Researcher: How does a small protein grip a surface where greasy side chains lie among acids, amides and hydroxyls, when every polar group it buries must give up water? That is the problem on Prp, a ribosomal-processing cysteine protease from an unclassified Spiroplasma.

The target sequence, possibly a single domain, is: MVKAKIFKKENKINSFVISGHANLKDHGEDLVCAAITGIVSGSLNALDIKFNKNIEINVDANRIEIKVIIEDNLLNHLLEFMIIQLETIEVQYPKNFKIERMI

The starting 63-residue minibinder is: QEERLSEEEFERRFRERYEKHGAKNPASSEKARRIAKFLSMDLGSPDAEKIALAFLDRWLARN

Modeller: The structures and all effects on binding here are computed, not measured. The binder mainly presents its second and third helices and the loop between them. They face a helical stretch of the target from Asp30 to Ile49, with neighbouring strands and loops. Each round is judged against the incumbent, the leading design at that point.

Researcher: With binder Asp42 to Val and Trp59 to Ile, is binding tightened or loosened?

Modeller: Loosened, by the look of the prediction. In the second helix, Asp42 makes a backbone hydrogen bond with target Ala22 and rests against target Asn62, whereas Val only skims those loops. In the third, Ile59 keeps target Asp48 but loses the tryptophan's contact with target Leu44. Either loss could matter, and the starting design stays.

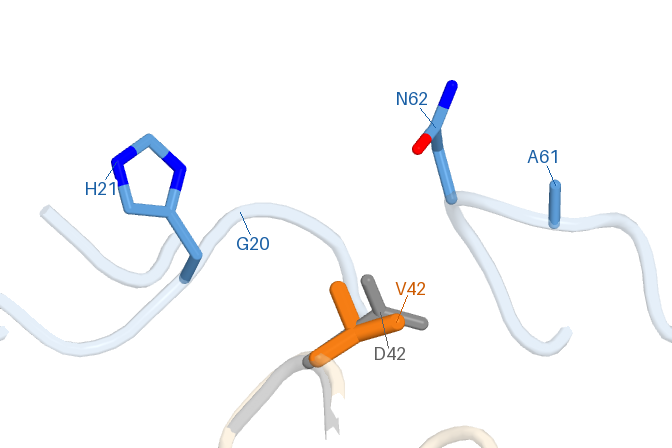
Binder Asp42 to Val near target Gly20, His21, Ala61 and Asn62, with the old side chain gray, the new one orange and target residues blue. These views use one predicted model apiece and draw its polar contacts as dashes; the text counts only contacts that most of the models share.

Researcher: Would Leu39 to Phe with Asp47 to Ser make the binder better?

Modeller: Probably, yes; predicted binding improves, and this becomes the incumbent. Phe39, in the second helix, keeps leucine's contacts with target Thr37, Ser41 and Ile64 and also reaches Val40. Early in the third helix, Ser47 replaces an acid that sits close to target Asp30, keeping the backbone hydrogen bond and adding one from its hydroxyl. Fuller packing and relief of charge repulsion are both plausible causes.

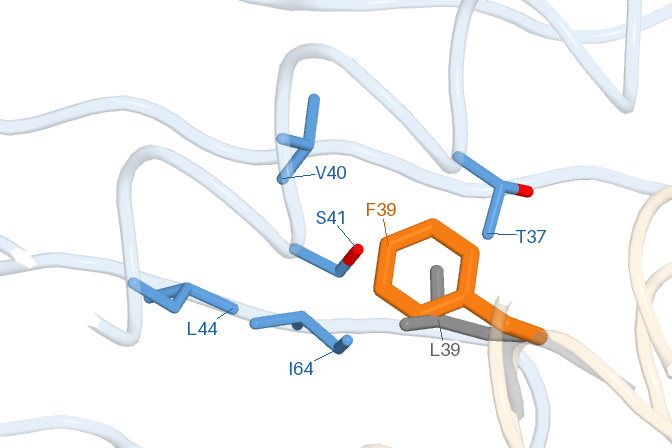
Binder Leu39 to Phe among target Thr37, Val40, Ser41, Leu44 and Ile64.

Researcher: Do Phe39 to Glu and Arg62 to Met make it bind better?

Modeller: No, it is predicted to bind far worse. Glu39 hydrogen-bonds to target Ser41 but abandons Val40 and Ile64, putting a charge in largely nonpolar surroundings. At the end of the binder's third helix, Met62 touches target Ile49 but cannot reproduce arginine's salt bridge with Asp48 or its hydrogen bonds to Asn45.

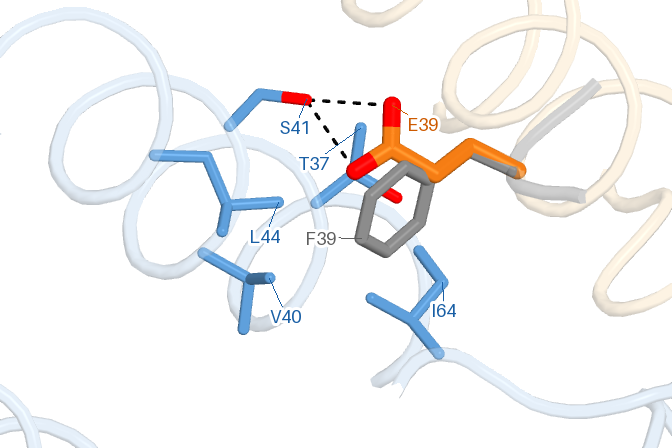
Binder Phe39 to Glu beside target Thr37, Val40, Ser41 and Ile64.

Researcher: Do Phe55 to Tyr and Trp59 to Phe tighten or loosen the grip?

Modeller: They loosen it, going by the model. Both lie in the third helix. Tyr55 meets target Ser41 and Asn45 as phenylalanine does, with no new hydrogen bond to repay its hydroxyl. The smaller Phe59 retains target Asp48 but lets go of Asn45, and binder Arg62 loses its bond to that asparagine's backbone.

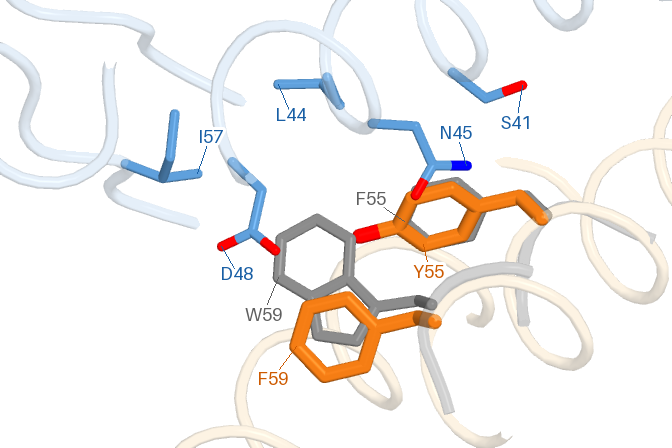
Binder Phe55 to Tyr and Trp59 to Phe near target Ser41, Leu44, Asn45 and Asp48.

Researcher: Would Gln1 to His with Phe39 to Ile be an improvement?

Modeller: Probably not; the prediction looks worse. The binder's first residue has no lasting target contact in either form. Ile39 retains only target Thr37, giving up Val40, Ser41 and Ile64. That makes it the likelier cause, and suggests that being hydrophobic is not enough without the shape to span this patch.

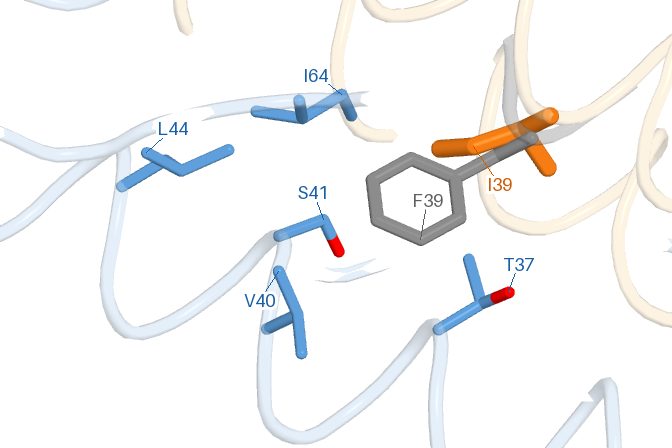
Binder Phe39 to Ile beside target Thr37, Val40, Ser41 and Ile64.

Researcher: Does it bind better with Lys31 to Tyr and Phe38 to Met?

Modeller: No, predicted binding falls sharply. Both are in the second helix. Lys31 lies against target Ile57, which Tyr hardly reaches. The Phe38 ring covers target Ile18, Ser19, Asn62, Arg63 and Ile64, while the slimmer Met holds only Asn62 and Ile64. Lost coverage of the target's strands may explain the fall, though the two replacements cannot be separated.

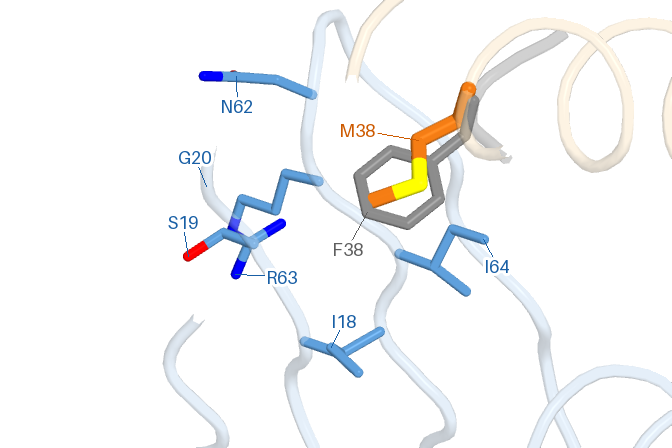
Binder Phe38 to Met against target Ile18, Ser19, Asn62, Arg63 and Ile64.

Researcher: With Phe38 to Leu and Ala48 to Ser, is binding tighter or looser?

Modeller: Seemingly neither; the prediction is about level, so the incumbent stays. Leu38 loses target Ile18 and Ser19 but keeps Asn62, Arg63 and Ile64 and picks up Val59. In the third helix, Ser48 touches target Cys33 and Thr37 just as alanine does. I infer that position 38 need not be aromatic and that 48 can take a small polar group.

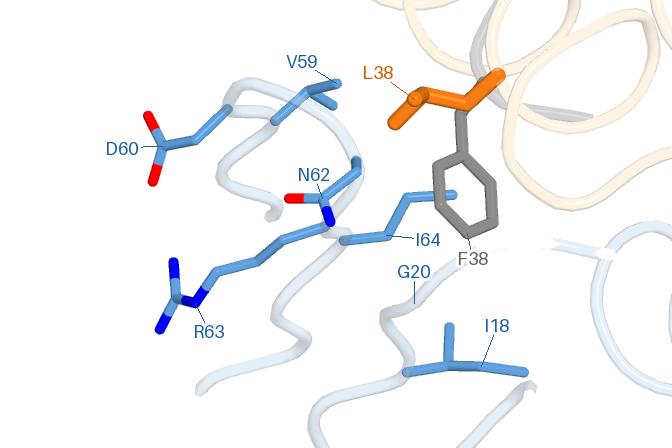
Binder Phe38 to Leu near target Ile18, Val59, Asn62, Arg63 and Ile64.

Researcher: Would Asp42 to Asn with Arg58 to Ala make a better binder?

Modeller: Probably, yes; it is predicted to bind better, and both replacements carry forward in the new incumbent. Asn42 trades aspartate's contacts with target Asn62 for a hydrogen bond to the Ala61 backbone, contact with His21 and a restored backbone bond with Ala22. A neutral amide, able to donate hydrogen bonds, may suit these loops. Position 58, in the third helix, only brushes target Asn45 either way, though it could act indirectly. Binder Lys31 also gains a salt bridge with target Asp48.

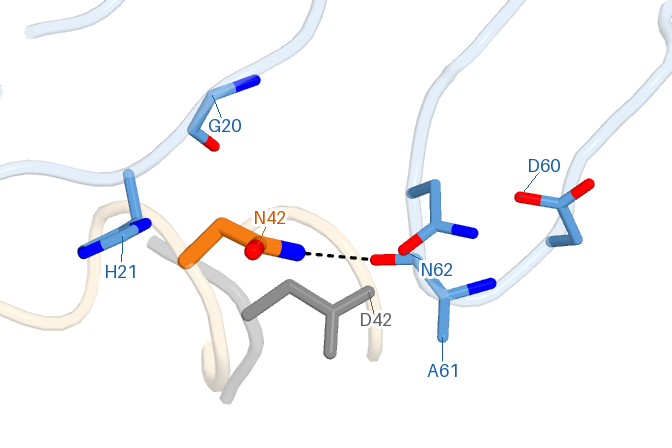
Binder Asp42 to Asn near target Gly20, His21, Ala61 and Asn62.

Researcher: Do Ser29 to Thr and Leu43 to Phe raise binding?

Modeller: No, the computed binding is weaker. Position 29, early in the second helix, stays clear of the target. At that helix's far end, Phe43 keeps leucine's contacts with target Val2, Cys33 and Ile36 and adds Ile18. But binder Arg4, Phe38 and Asn42 lose target Leu24, Ser19 and His21 respectively, so the larger ring may push its neighbours out of place.

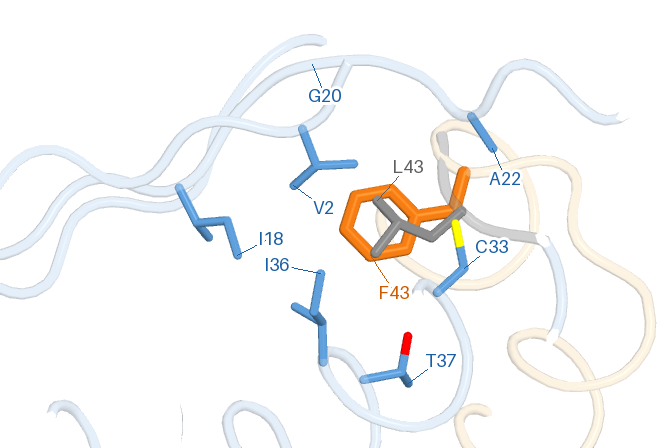
Binder Leu43 to Phe among target Val2, Ile18, Cys33 and Ile36.

Researcher: With Ser45 to Trp and Pro46 to Ser, does binding tighten or loosen?

Modeller: It loosens greatly in the prediction. Ser45, in the connecting loop, hydrogen-bonds to target Asp30 and touches Cys33. Trp reaches target Leu24 and still meets Asp30, but loses both the bond and Cys33. Position 46 only grazes target Asp30 either way, although removing proline could make the start of the third helix floppier.

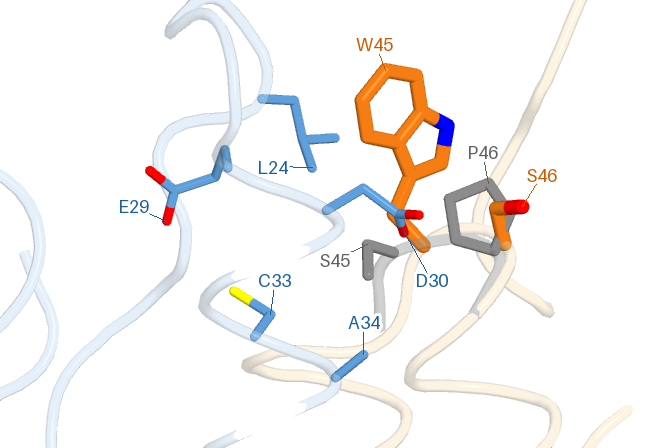
Binder Ser45 to Trp and Pro46 to Ser near target Leu24, Asp30 and Cys33.

Researcher: Would Ser45 to Ile with Phe55 to Asn help?

Modeller: Probably not; predicted binding looks much worse. Ile45 spreads over target Ala22, Leu24, Glu29 and Asp30, but has no hydroxyl to offer the acid. Asn55 gains a hydrogen bond to target Ser41 while losing the ring's contact with Asn45. As with tryptophan, extra surface at 45 seems a poor exchange for serine's bond, though position 55 may share the blame.

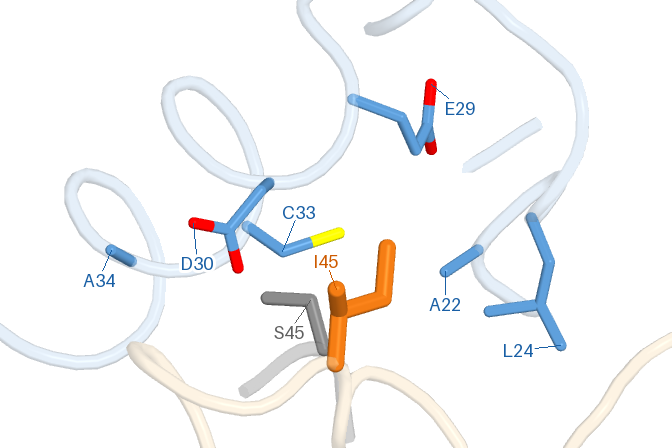
Binder Ser45 to Ile near target Ala22, Leu24, Glu29 and Asp30.

Researcher: Does it bind better with Phe39 to Lys and Arg62 to Phe?

Modeller: No, it is predicted to be far worse, and the model cannot place the binder reliably, so the new contacts are unknown. The pair removes both the ring lying against target Val40 and Ile64 and the charge pairing with target Asp48, which could reasonably unsettle the interface.

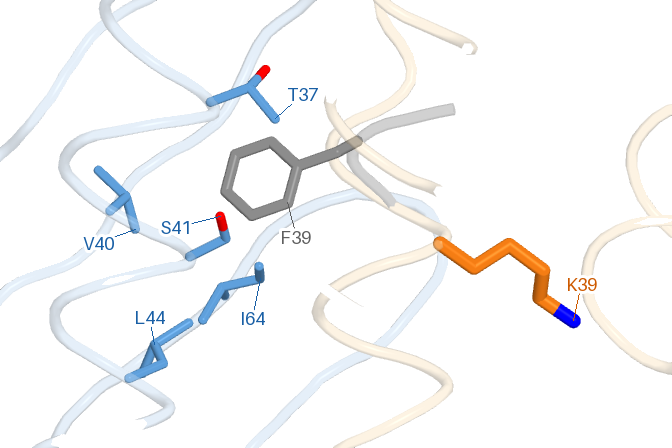
Binder Phe39 to Lys, with the variant laid onto the earlier design's pose, near target Thr37, Val40, Ser41 and Ile64.

Researcher: Is binding tightened or loosened by Asn42 to Ser and Ala48 to Leu?

Modeller: Loosened a great deal, by the model's account. Ser42 keeps the bond to the target's Ala61 backbone but loses His21 and Ala22. Leu48 adds target Ala34 to alanine's Cys33 contact, yet binder Leu43 comes away from target Cys33 and Ile36. Bulk at 48 may wedge the surfaces apart.

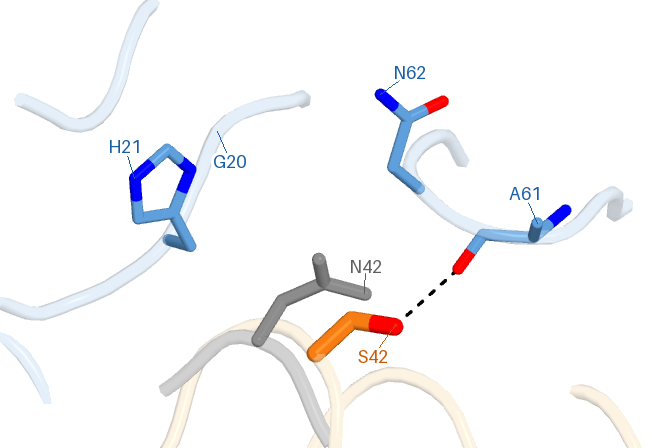
Binder Asn42 to Ser near target Gly20, His21, Ala61 and Asn62.

Researcher: Would Leu43 to Glu with Ile51 to Asp improve the binder?

Modeller: Probably not; the computed result is much poorer. Glu43 finds a hydrogen bond to target Thr37 but leaves Val2 and Ile36. In the third helix, Ile51 covers target Ala34 and Thr37, which Asp scarcely meets. Both replacements put acids where nonpolar side chains fit, and the cost of shedding their water probably outweighs the new bond.

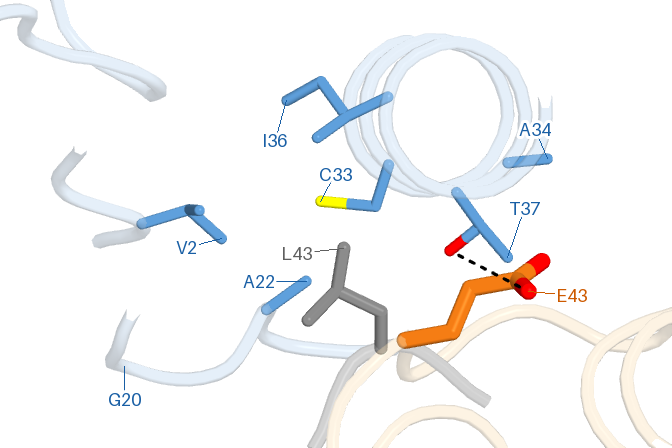
Binder Leu43 to Glu among target Val2, Cys33, Ala34, Ile36 and Thr37.

Researcher: Do Phe38 to Val and Leu43 to Ala strengthen binding?

Modeller: No, predicted binding drops steeply. Val38 keeps just target Asn62 and Ile64, as methionine does, and Ala43 is too short for target Val2, Cys33 and Ile36. Binder Asn42 also loses target His21 and Ala22. Shrinking both side chains probably leaves this end of the helix poorly seated.

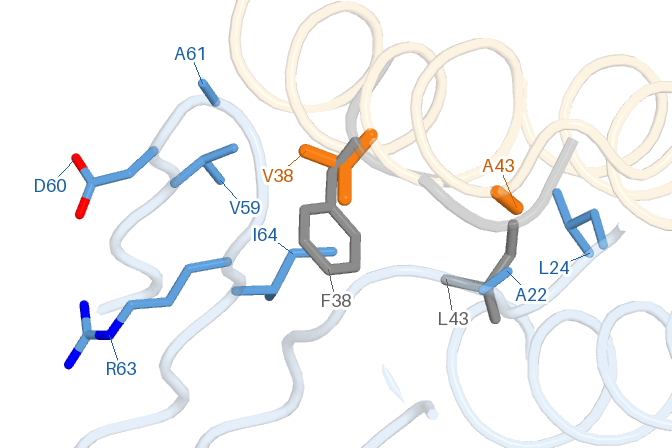
Binder Phe38 to Val and Leu43 to Ala near target Ala22, Val59, Arg63 and Ile64.

Researcher: With Gln1 to Ile and Gly44 to Met, is the hold tighter or looser?

Modeller: Looser, as modelled. Position 1 gives up only a glancing contact with target Lys25. In the connecting loop, Gly44 just skirts target Leu24, while Met settles against His21. Binder Asn42 meanwhile loses that histidine and its bond with target Ala22. Methionine may displace it, or the turn may need glycine's flexibility.

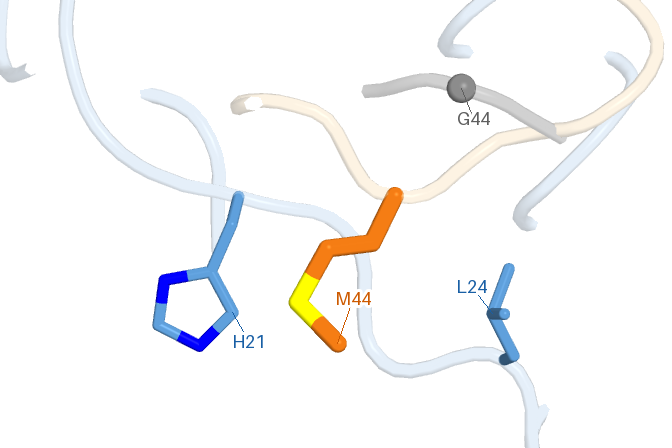
Binder Gly44 to Met, with the old binder laid onto the new pose, near target His21 and Leu24.

Researcher: Would Lys31 to Val with Leu43 to Ala make it better?

Modeller: Probably not; it is expected to bind worse. Val31 exchanges the salt bridge with target Asp48 for contact with Ile57, and Ala43 again falls short of leucine's nonpolar partners. The drop is milder than when Ala43 accompanies Val38, hinting that Val38 carries its own cost.

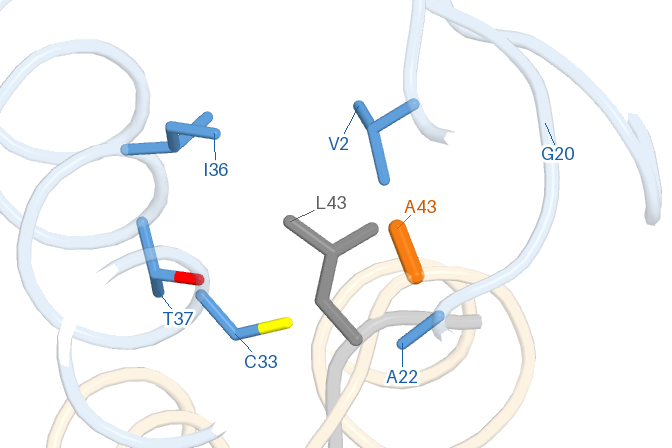
Binder Leu43 to Ala near target Val2, Ala22, Cys33 and Ile36.

Researcher: Does it bind better with Lys31 to Ala and Ala48 to Met?

Modeller: No, the prediction is far weaker. Ala31 loses the salt bridge and has no stable contact left. Met48 extends from target Cys33 to Ala34 and Thr37, but binder Leu43 loses target Ile36, and binder Ser47 loses its backbone bond to target Asp30. Crowding would fit this result and that of leucine at 48, as well as the tolerance of serine.

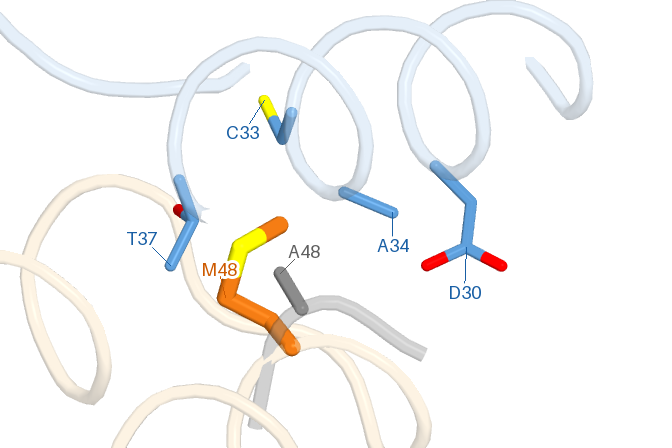
Binder Ala48 to Met beside target Asp30, Cys33, Ala34 and Thr37.

Researcher: With Phe39 to Trp and Ala52 to Leu, is binding tightened or loosened?

Modeller: Loosened markedly, according to the prediction. Trp39 loses target Ser41 but adds Ile18, Ile36 and a hydrogen bond to Thr37. Position 52, in the third helix, stays at the fringe of target Thr37. Those contacts alone do not explain the drop. Binder Phe38, Asn42 and Leu43 each lose a partner, so the added bulk may strain the fit.

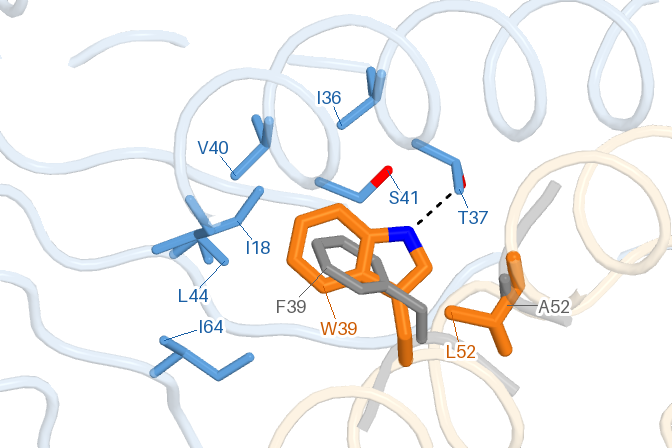
Binder Phe39 to Trp and Ala52 to Leu near target Ile18, Ile36, Thr37, Val40 and Ile64.

Researcher: Which design comes out on top overall?

Modeller: The incumbent carrying Leu39 to Phe, Asp42 to Asn, Asp47 to Ser and Arg58 to Ala. It is predicted to bind far better than the start, with a confidently modelled interface.

Its sequence is: QEERLSEEEFERRFRERYEKHGAKNPASSEKARRIAKFFSMNLGSPSAEKIALAFLDAWLARN

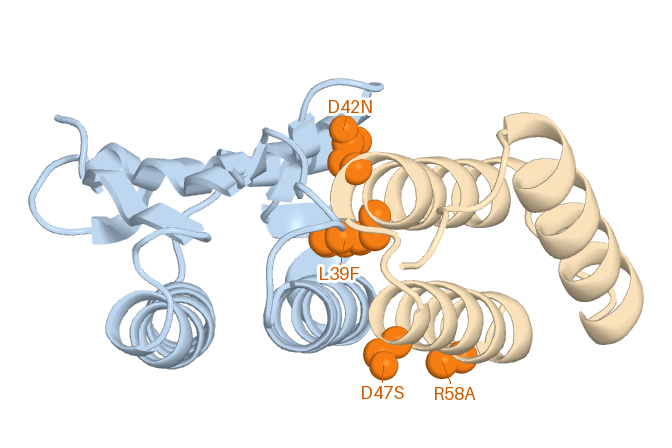
The whole final complex, with the target pale blue, the binder pale orange and the side chains that differ from the start as orange spheres.

Researcher: So what does this target want from a binder?

Modeller: The predictions favor a closely fitted nonpolar core, bearing in mind that replacements come in pairs and individual credit is inferred. That means binder Phe39 against target Val40 and Ile64, Phe or perhaps Leu at 38 over the strands, and Leu43 against target Val2, Cys33 and Ile36. Binder Ile51, Phe55 and Trp59 continue the contact along the target's helix.

Around that core, they favor neutral hydrogen-bonding groups: binder Asn42 at the target's loops, and binder Ser45 and Ser47 at target Asp30. Positive charge suits binder positions 31 and 62, opposite target Asp48. They favor keeping binder position 48 small and 44 as glycine, and avoiding charges in the core, an acid beside target Asp30, trimmed anchors at 38 or 43, and bulk that gains contacts at its neighbours' expense.